Side-chain substitutions in a minibinder against 7,8-dihydroneopterin aldolase

A leucine projecting from a helix was the most distinctive residue of the site on the target, 7,8-dihydroneopterin aldolase from Opitutae. Around it lay a glutamate, a strand bearing an arginine, and a proline-containing loop. All structures and effects on binding described here were computed, not measured.

Target sequence: MKKTRIKLKDLAFFARHGLTEEEAKLGQRFKIDVIVELNDQAAYETDDADNTVNYVEIYALVQSIFETKRFNLIEACANAIASSLLEDFPAIESATVTVKKPSVPVNCICDYFAAEVTICR

Starting binder, 68 residues: MSPEEKLNKLLEFARKNGFITSEQVEIFKSLYDTYATYRYPLLAEERYRVVKRYVVDNFMGDGYKNFQ

Computed backbone of the complex, before any changes:
Amino acid sequence: MKKTRIKLKDLAFFARHGLTEEEAKLGQRFKIDVIVELNDQAAYETDDADNTVNYVEIYALVQSIFETKRFNLIEACANAIASSLLEDFPAIESATVTVKKPSVPVNCICDYFAAEVTICR
Amino acid sequence: MSPEEKLNKLLEFARKNGFITSEQVEIFKSLYDTYATYRYPLLAEERYRVVKRYVVDNFMGDGYKNFQ
Repeated sequence: MKKTRIKLKDLAFFARHGLTEEEAKLGQRFKIDVIVELNDQAAYETDDADNTVNYVEIYALVQSIFETKRFNLIEACANAIASSLLEDFPAIESATVTVKKPSVPVNCICDYFAAEVTICR
Repeated sequence: MSPEEKLNKLLEFARKNGFITSEQVEIFKSLYDTYATYRYPLLAEERYRVVKRYVVDNFMGDGYKNFQ
């Protein structure tokens, strides 16, 4: 059985997610990765857009949740996005969402701190 | 120049050039002080570097290049 993955990497947002008062008041930059697995072969066999998931719509859902809601825990944010992807897109078999803080305000030199959630249908 | 003086100059530059608001300046100053009260407190120079990175990375970006 063939599997198709759609990947959106390093989607950039500014938001006030985080547990600290300063994060909630100031905000910071975030990067989000989304990987969805589809279990429908028809779209890539027929070249028919009606048989696949539109990644522009995936981005719009991510943007809507990330920019209109506020979360204390980035794993809760990742869970909300992954859950909504499965609810809104029946063709998605699984969704993996990684929420990254590349500029976390701690005395640390690193690429990012992150939480990642995978939800399977 | 002391870490406090360096921070104040940076924050005033950022405010004057529209990268942050006056309210945000005060929040950054409060954050600088708060790092000294934690269970594992930061030294003054460390506090400056962390707060500077926060301001630059999240609010100024390339606009920091014009800060002298």

In the starting model, binder residues Gln24, Ile27 and Phe28 of helix 2 and Tyr54 and Phe59 of helix 3 surrounded that leucine, target Leu26. Binder Asp57 and Asn58 hydrogen-bonded to the target strand at Arg29, while binder Tyr35, Leu42, Val50 and Arg53 met the target loop from Pro105 to Asn107. Each trial modified the running best, initially this design, and was compared with it.

Trial 1. N8D and D57E together were predicted to be neutral and were not kept. Binder position 8, in helix 1, had no steady target contact in either form. Glu57 preserved the aspartate's hydrogen bonds to target Arg29 and Ser103 and, with its longer reach, added a salt bridge to Arg29. The new charge pair brought no evident net gain.

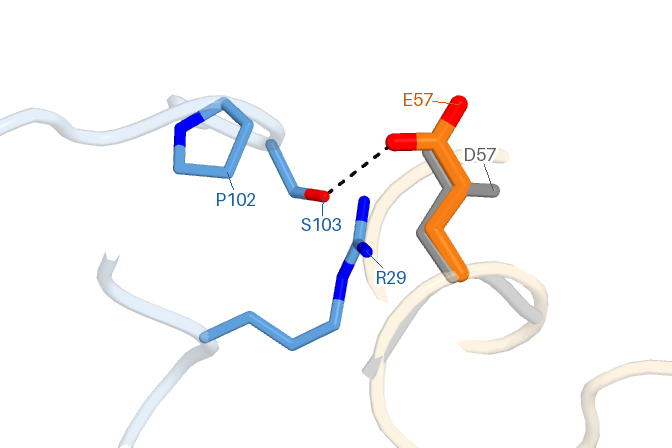
D57E with target Arg29, Pro102 and Ser103; the old side chain is gray, the new one orange and target residues blue. Each close-up shows one of several predicted models, with close polar atoms joined by dashes; the description keeps to bonds found in a majority of the models.

Trial 2. With L31I and Y35F, predicted affinity decreased. In binder helix 2, Leu31 had rested against target Glu22, and Tyr35 had hydrogen-bonded to the backbone of target Pro105. The variant could not be placed reliably on the target, so neither the altered branching nor the missing hydroxyl could be singled out.

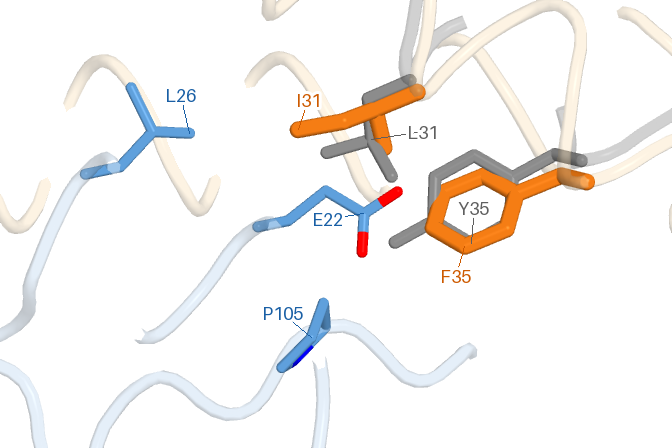
L31I and Y35F with target Glu22, Leu26 and Pro105.

Trial 3. The variant carrying Y54I and N66D was expected to be a weaker binder, and its binding mode was uncertain. Binder Tyr54 had touched target Leu26 and Pro105 and bonded to the Gly27 backbone, whereas Asn66, in binder helix 4, had no stable contact. Loss of the aromatic ring was the likelier cause, though it was not tested alone.

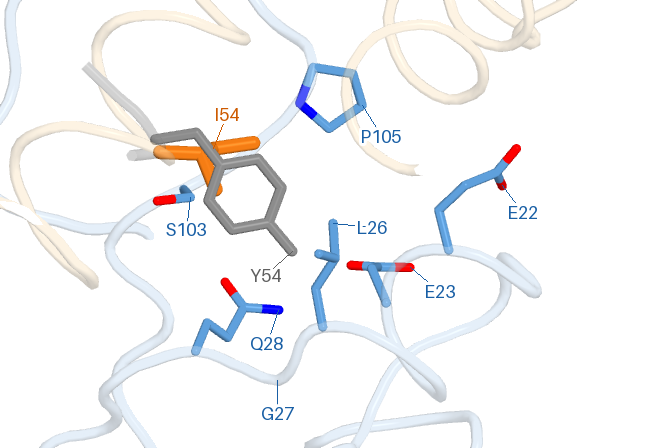
Y54I with target Leu26, Gly27 and Pro105.

Trial 4. F28V with N58V was predicted to be deleterious. Binder Phe28 had covered target Leu26, and binder Asn58 had lain against target Gln28 while bonding to the Arg29 backbone. Valine offers neither a broad ring nor a hydrogen-bonding side chain, so either change might have mattered, but no dependable model of the complex emerged.

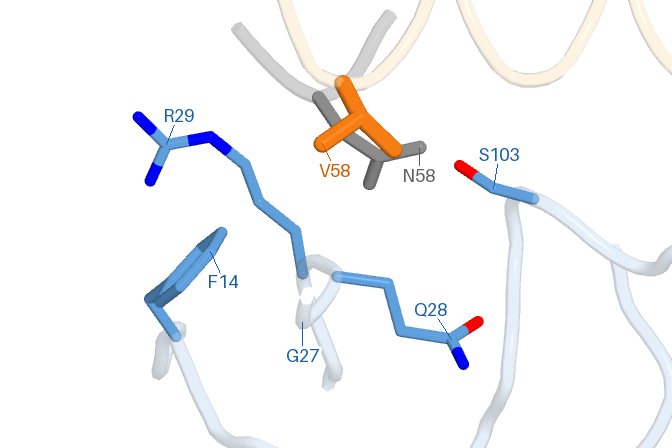
N58V with target Gln28, Arg29 and Ser103.

Trial 5. L42T and Y54F lowered predicted affinity. Leu42, in a binder loop, had contacted target Asn107, and threonine is shorter and more polar. Phenylalanine retained the ring at binder position 54 but lacked the hydroxyl for bonding to target Gly27. With the variant's placement unresolved, the cost could not be assigned to either substitution.

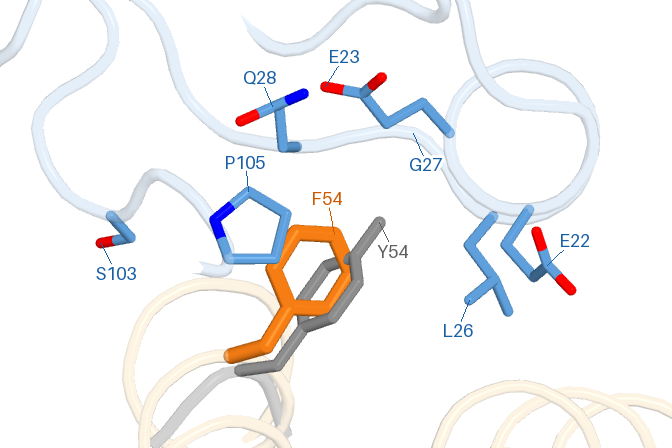
Y54F with target Leu26, Gly27 and Pro105.

Trial 6. R49E and V55A increased predicted affinity, and the variant became the running best. Neither position in binder helix 3 made steady contact with the target, before or after. Elsewhere, binder Thr34 gained a hydrogen bond to target Glu22. An indirect effect on charge or helix seating was possible, but contacts at the substituted positions did not explain the gain.

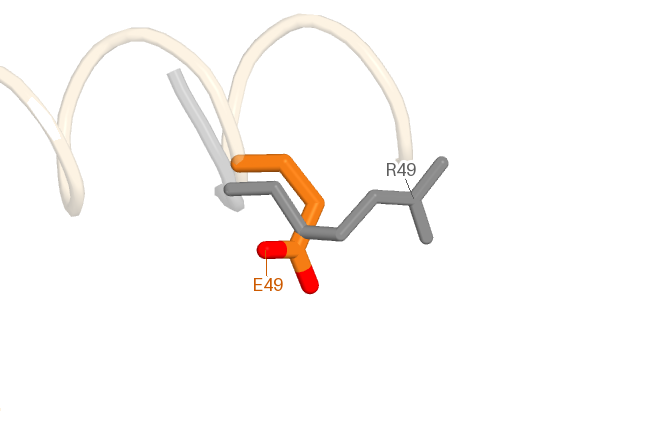
R49E, with no target residue near enough to be drawn.

Trial 7. A36S left predicted affinity essentially unchanged and was not carried forward. Neither alanine nor serine at this position in binder helix 2 engaged the target, so the added hydroxyl apparently had little to contribute.

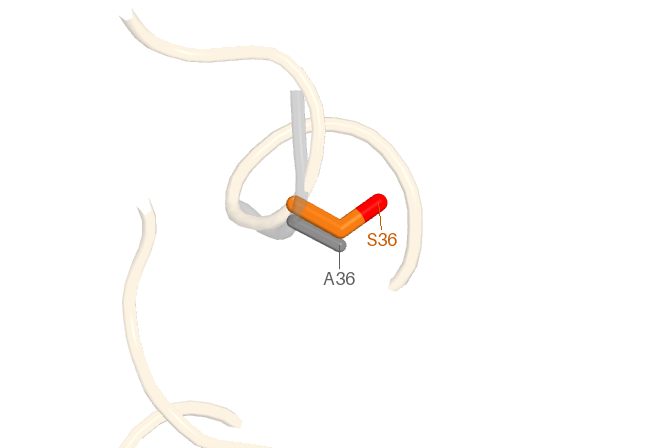
A36S, with no target residue within drawing range.

Trial 8. Combining E46L with V50L caused a large decrease in predicted affinity. In binder helix 3, Glu46 had only grazed target Asn107, while Val50 had sat against target Pro105, Val106 and Asn107. The pair removed a charge and added nonpolar bulk beside this loop, but without a reliable bound structure the two effects could not be separated.

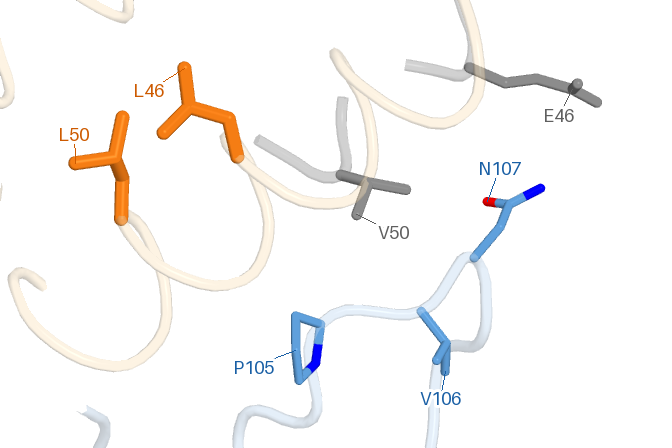
V50L and E46L, laid onto the earlier design's pose, with target Pro105, Val106 and Asn107.

Trial 9. I27S was predicted to be deleterious. Binder Ile27 had spanned target Glu22, Lys25 and Leu26, whereas serine reached only Leu26. Charged residues have nonpolar stems, and this single substitution suggested that covering them with a sizeable aliphatic side chain was worthwhile.

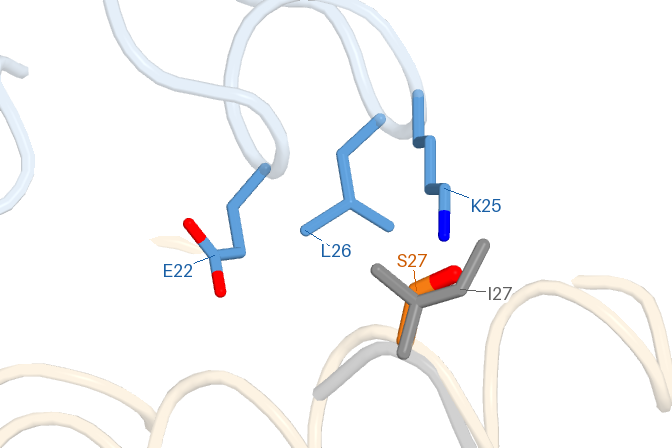
I27S with target Glu22, Lys25 and Leu26.

Trial 10. With I27W and L31S, the design was expected to be a much weaker binder. Binder Ile27 and Leu31 had jointly covered the target helix around Glu22. Tryptophan may have crowded that surface while serine left part of it bare, although the variant yielded no trustworthy pose to confirm either idea.

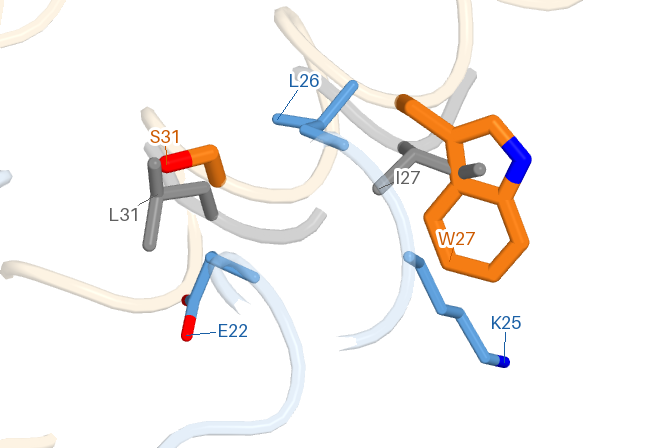
I27W and L31S with target Glu22, Lys25 and Leu26.

Trial 11. Predicted affinity decreased with Y54W and F59I. Binder Trp54 kept the bond to target Gly27 and spread across Glu23, Leu26, Gln28 and Ser103, but binder Ile59 lost the phenylalanine's hold on target Phe14 and Leu26. Contacts along the target's Pro105 loop also rearranged. The broader ring at position 54 plausibly failed to compensate for the loss at position 59.

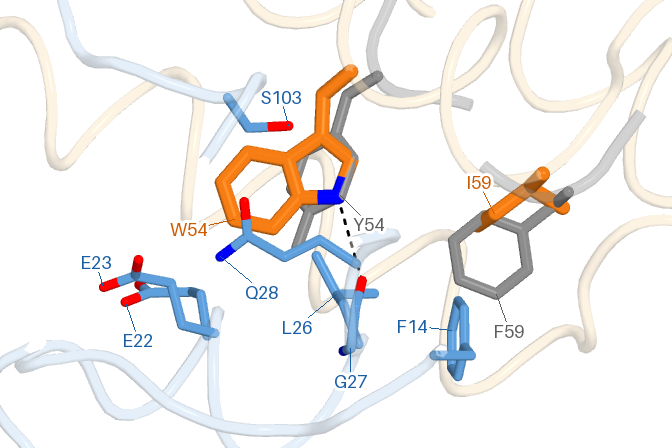
Y54W and F59I with target Phe14, Leu26, Gly27 and Gln28.

Trial 12. V50L alone produced a large increase in predicted affinity and entered the running best. Binder Leu50 lay against target Pro105 and Val106, giving up Asn107. Binder Tyr35 exchanged its hydrogen bond to target Pro105 for packing, binder Tyr38 joined it there, and binder Ser30 met target Glu22. Meanwhile, binder Leu42 and Tyr54 left target Asn107 and Pro105, respectively. Leucine seemed to reseat the binder around the nonpolar proline ring. The loss in trial 8 therefore pointed to E46L, by itself or in combination.

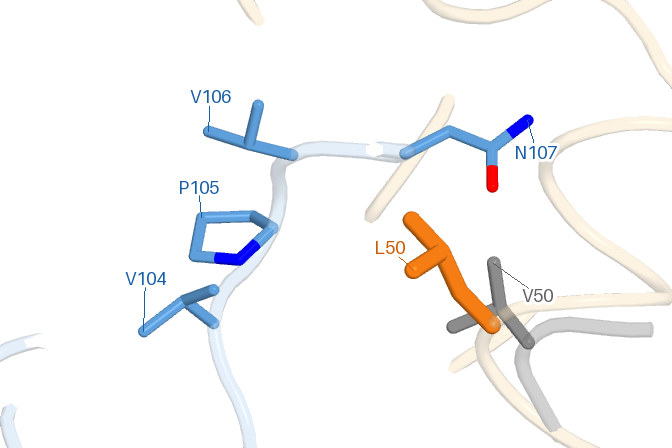
V50L with target Val104, Pro105, Val106 and Asn107.

Trial 13. S30F and F59Q were predicted to be strongly deleterious, and no bound arrangement could be assigned with confidence. Binder Ser30 had hydrogen-bonded to target Glu22, which a phenylalanine side chain cannot do. Glutamine at binder position 59 put a polar amide where a ring had met target Phe14 and Leu26. Either mismatch could have contributed.

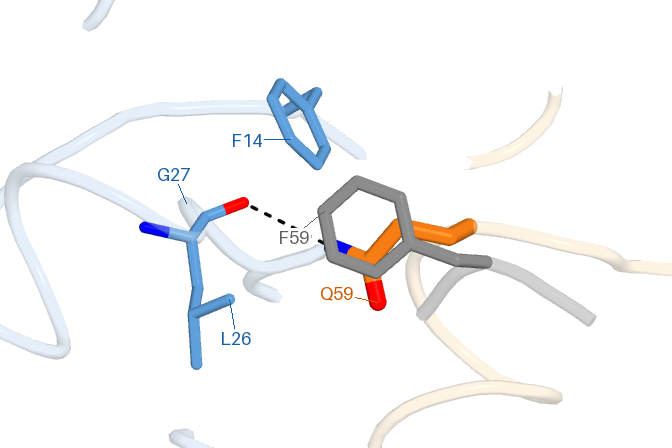
F59Q with target Phe14, Leu26 and Gly27.

Trial 14. The Y54F and D57Y variant was expected to be a stronger binder, and both substitutions were carried forward. Binder Phe54 lost contact with target Gly27, including the hydrogen bond, but stayed against Leu26, Gln28 and Ser103. Binder Tyr57 kept its backbone bond to target Arg29 and added packing against Arg29 and Pro102, both residue types that suit aromatic rings. That added surface may have supplied the gain, although neither substitution was isolated. The hydroxyl at position 54 was evidently dispensable in this setting.

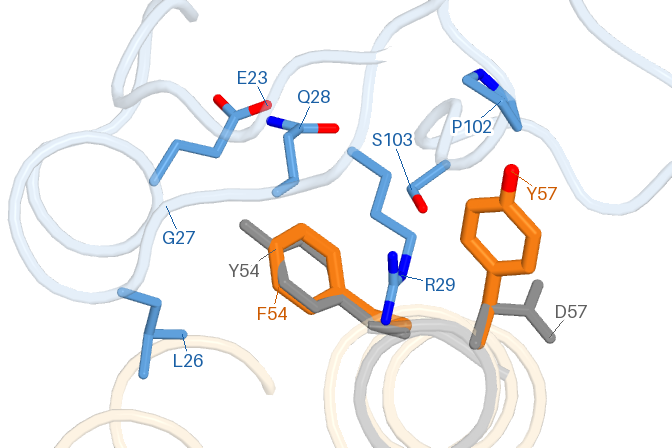
Y54F and D57Y with target Leu26, Gln28, Arg29, Pro102 and Ser103.

Trial 15. Predicted affinity decreased sharply with I27Y and R53D. Binder Tyr27 still reached target Lys25 and Leu26 but no longer Glu22. Binder Arg53, by then bonded to the backbone of target Cys108, gave way to a short aspartate with no lasting contact. Both the target helix and its loop thus lost a partner, and either loss may have been costly.

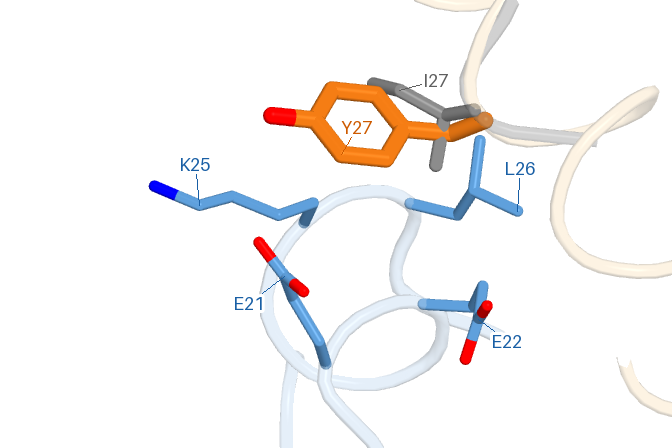
I27Y with target Glu22, Lys25 and Leu26.

Trial 16. L31P with L42M was expected to give a far weaker binder. Binder Leu31 had contacted target Glu22, while binder Leu42 by then only brushed target Pro105. Proline lacks the backbone amide hydrogen that a helix uses, so distortion of binder helix 2 was a reasonable inference, though the complex could not be modelled convincingly.

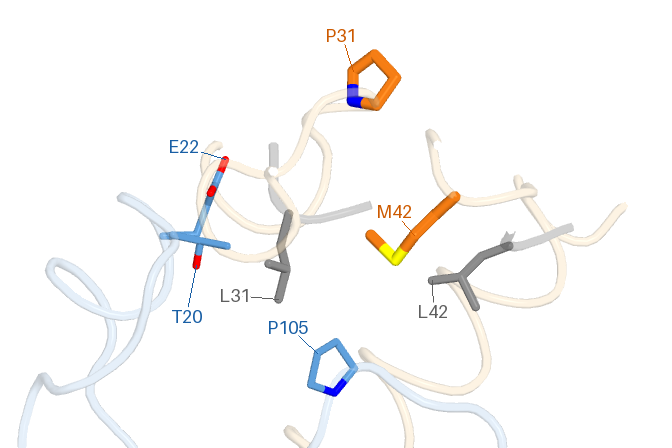
L31P and L42M, laid onto the earlier design's pose, with target Thr20, Glu22 and Pro105.

Trial 17. I27A and L50H reduced predicted affinity. Like serine earlier, binder Ala27 retained only target Leu26. Binder His50 contacted target Val104 and Pro105 and bonded to the Val104 backbone but left Val106, and binder Leu42 settled against target Pro105. These additions apparently did not repay the lost aliphatic packing.

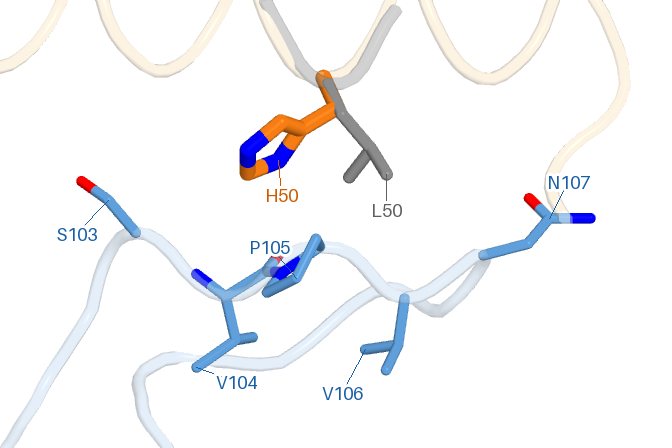
L50H with target Val104, Pro105 and Val106.

Trial 18. F59Y was predicted to be neutral, so the running best stood. Binder Tyr59 stayed on target Phe14 and replaced packing against Leu26 with a hydrogen bond to its backbone, while binder Arg39 gained contact with target Leu19. With the ring preserved, gains and losses seemed to balance.

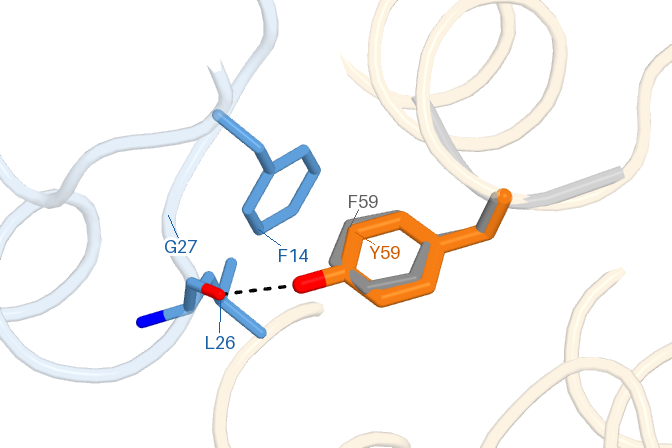
F59Y with target Phe14, Leu26 and Gly27.

The best design overall came from trial 14. It carried R49E, V50L, Y54F, V55A and D57Y, had a confidently modelled interface, and was predicted to bind far more strongly than the starting design.

Final sequence: MSPEEKLNKLLEFARKNGFITSEQVEIFKSLYDTYATYRYPLLAEERYELVKRFAVYNFMGDGYKNFQ

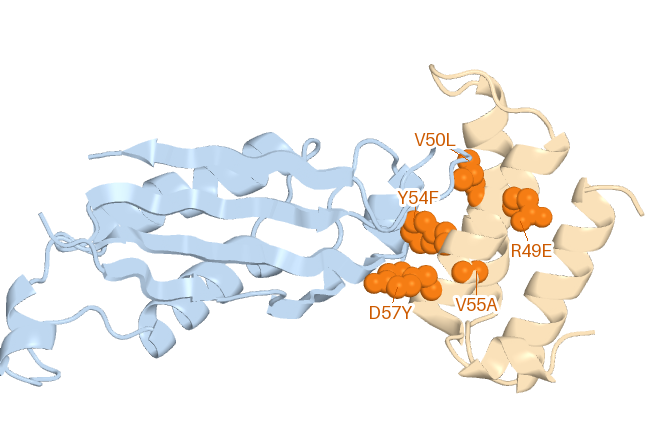
The final complex, with the target pale blue, the binder pale orange and side chains that differ from the start as orange spheres.

Against this target, the predictions favored a largely nonpolar enclosure for Leu26, formed by binder Gln24, Ile27, Phe28, Phe54 and Phe59. Isoleucine suited position 27, position 54 needed no hydroxyl, and phenylalanine or tyrosine at position 59 kept hold of target Phe14. At target Pro105 and Val106, the clearest preference was for leucine at binder position 50, with binder Tyr35 and Tyr38 also on the proline. The favored design laid binder Tyr57 against target Arg29 and Pro102, and binder Leu31 against target Glu22. Its hydrogen bonds ran from binder Ser30 and Thr34 to target Glu22, from Glu46 and Arg53 to the target loop, and from Tyr57 and Asn58 to the target strand.

The predictions argued against shrinking binder Ile27. Less certainly, because the substitutions came in pairs, they disfavored bulky rings at binder positions 27 and 30, loss of the rings at 28, 54 and 59, and the replacements tried for Leu31, Glu46, Arg53 and Asn58. An extra hydrogen bond or salt bridge did not reliably raise predicted affinity, whereas the largest gain accompanied new nonpolar packing.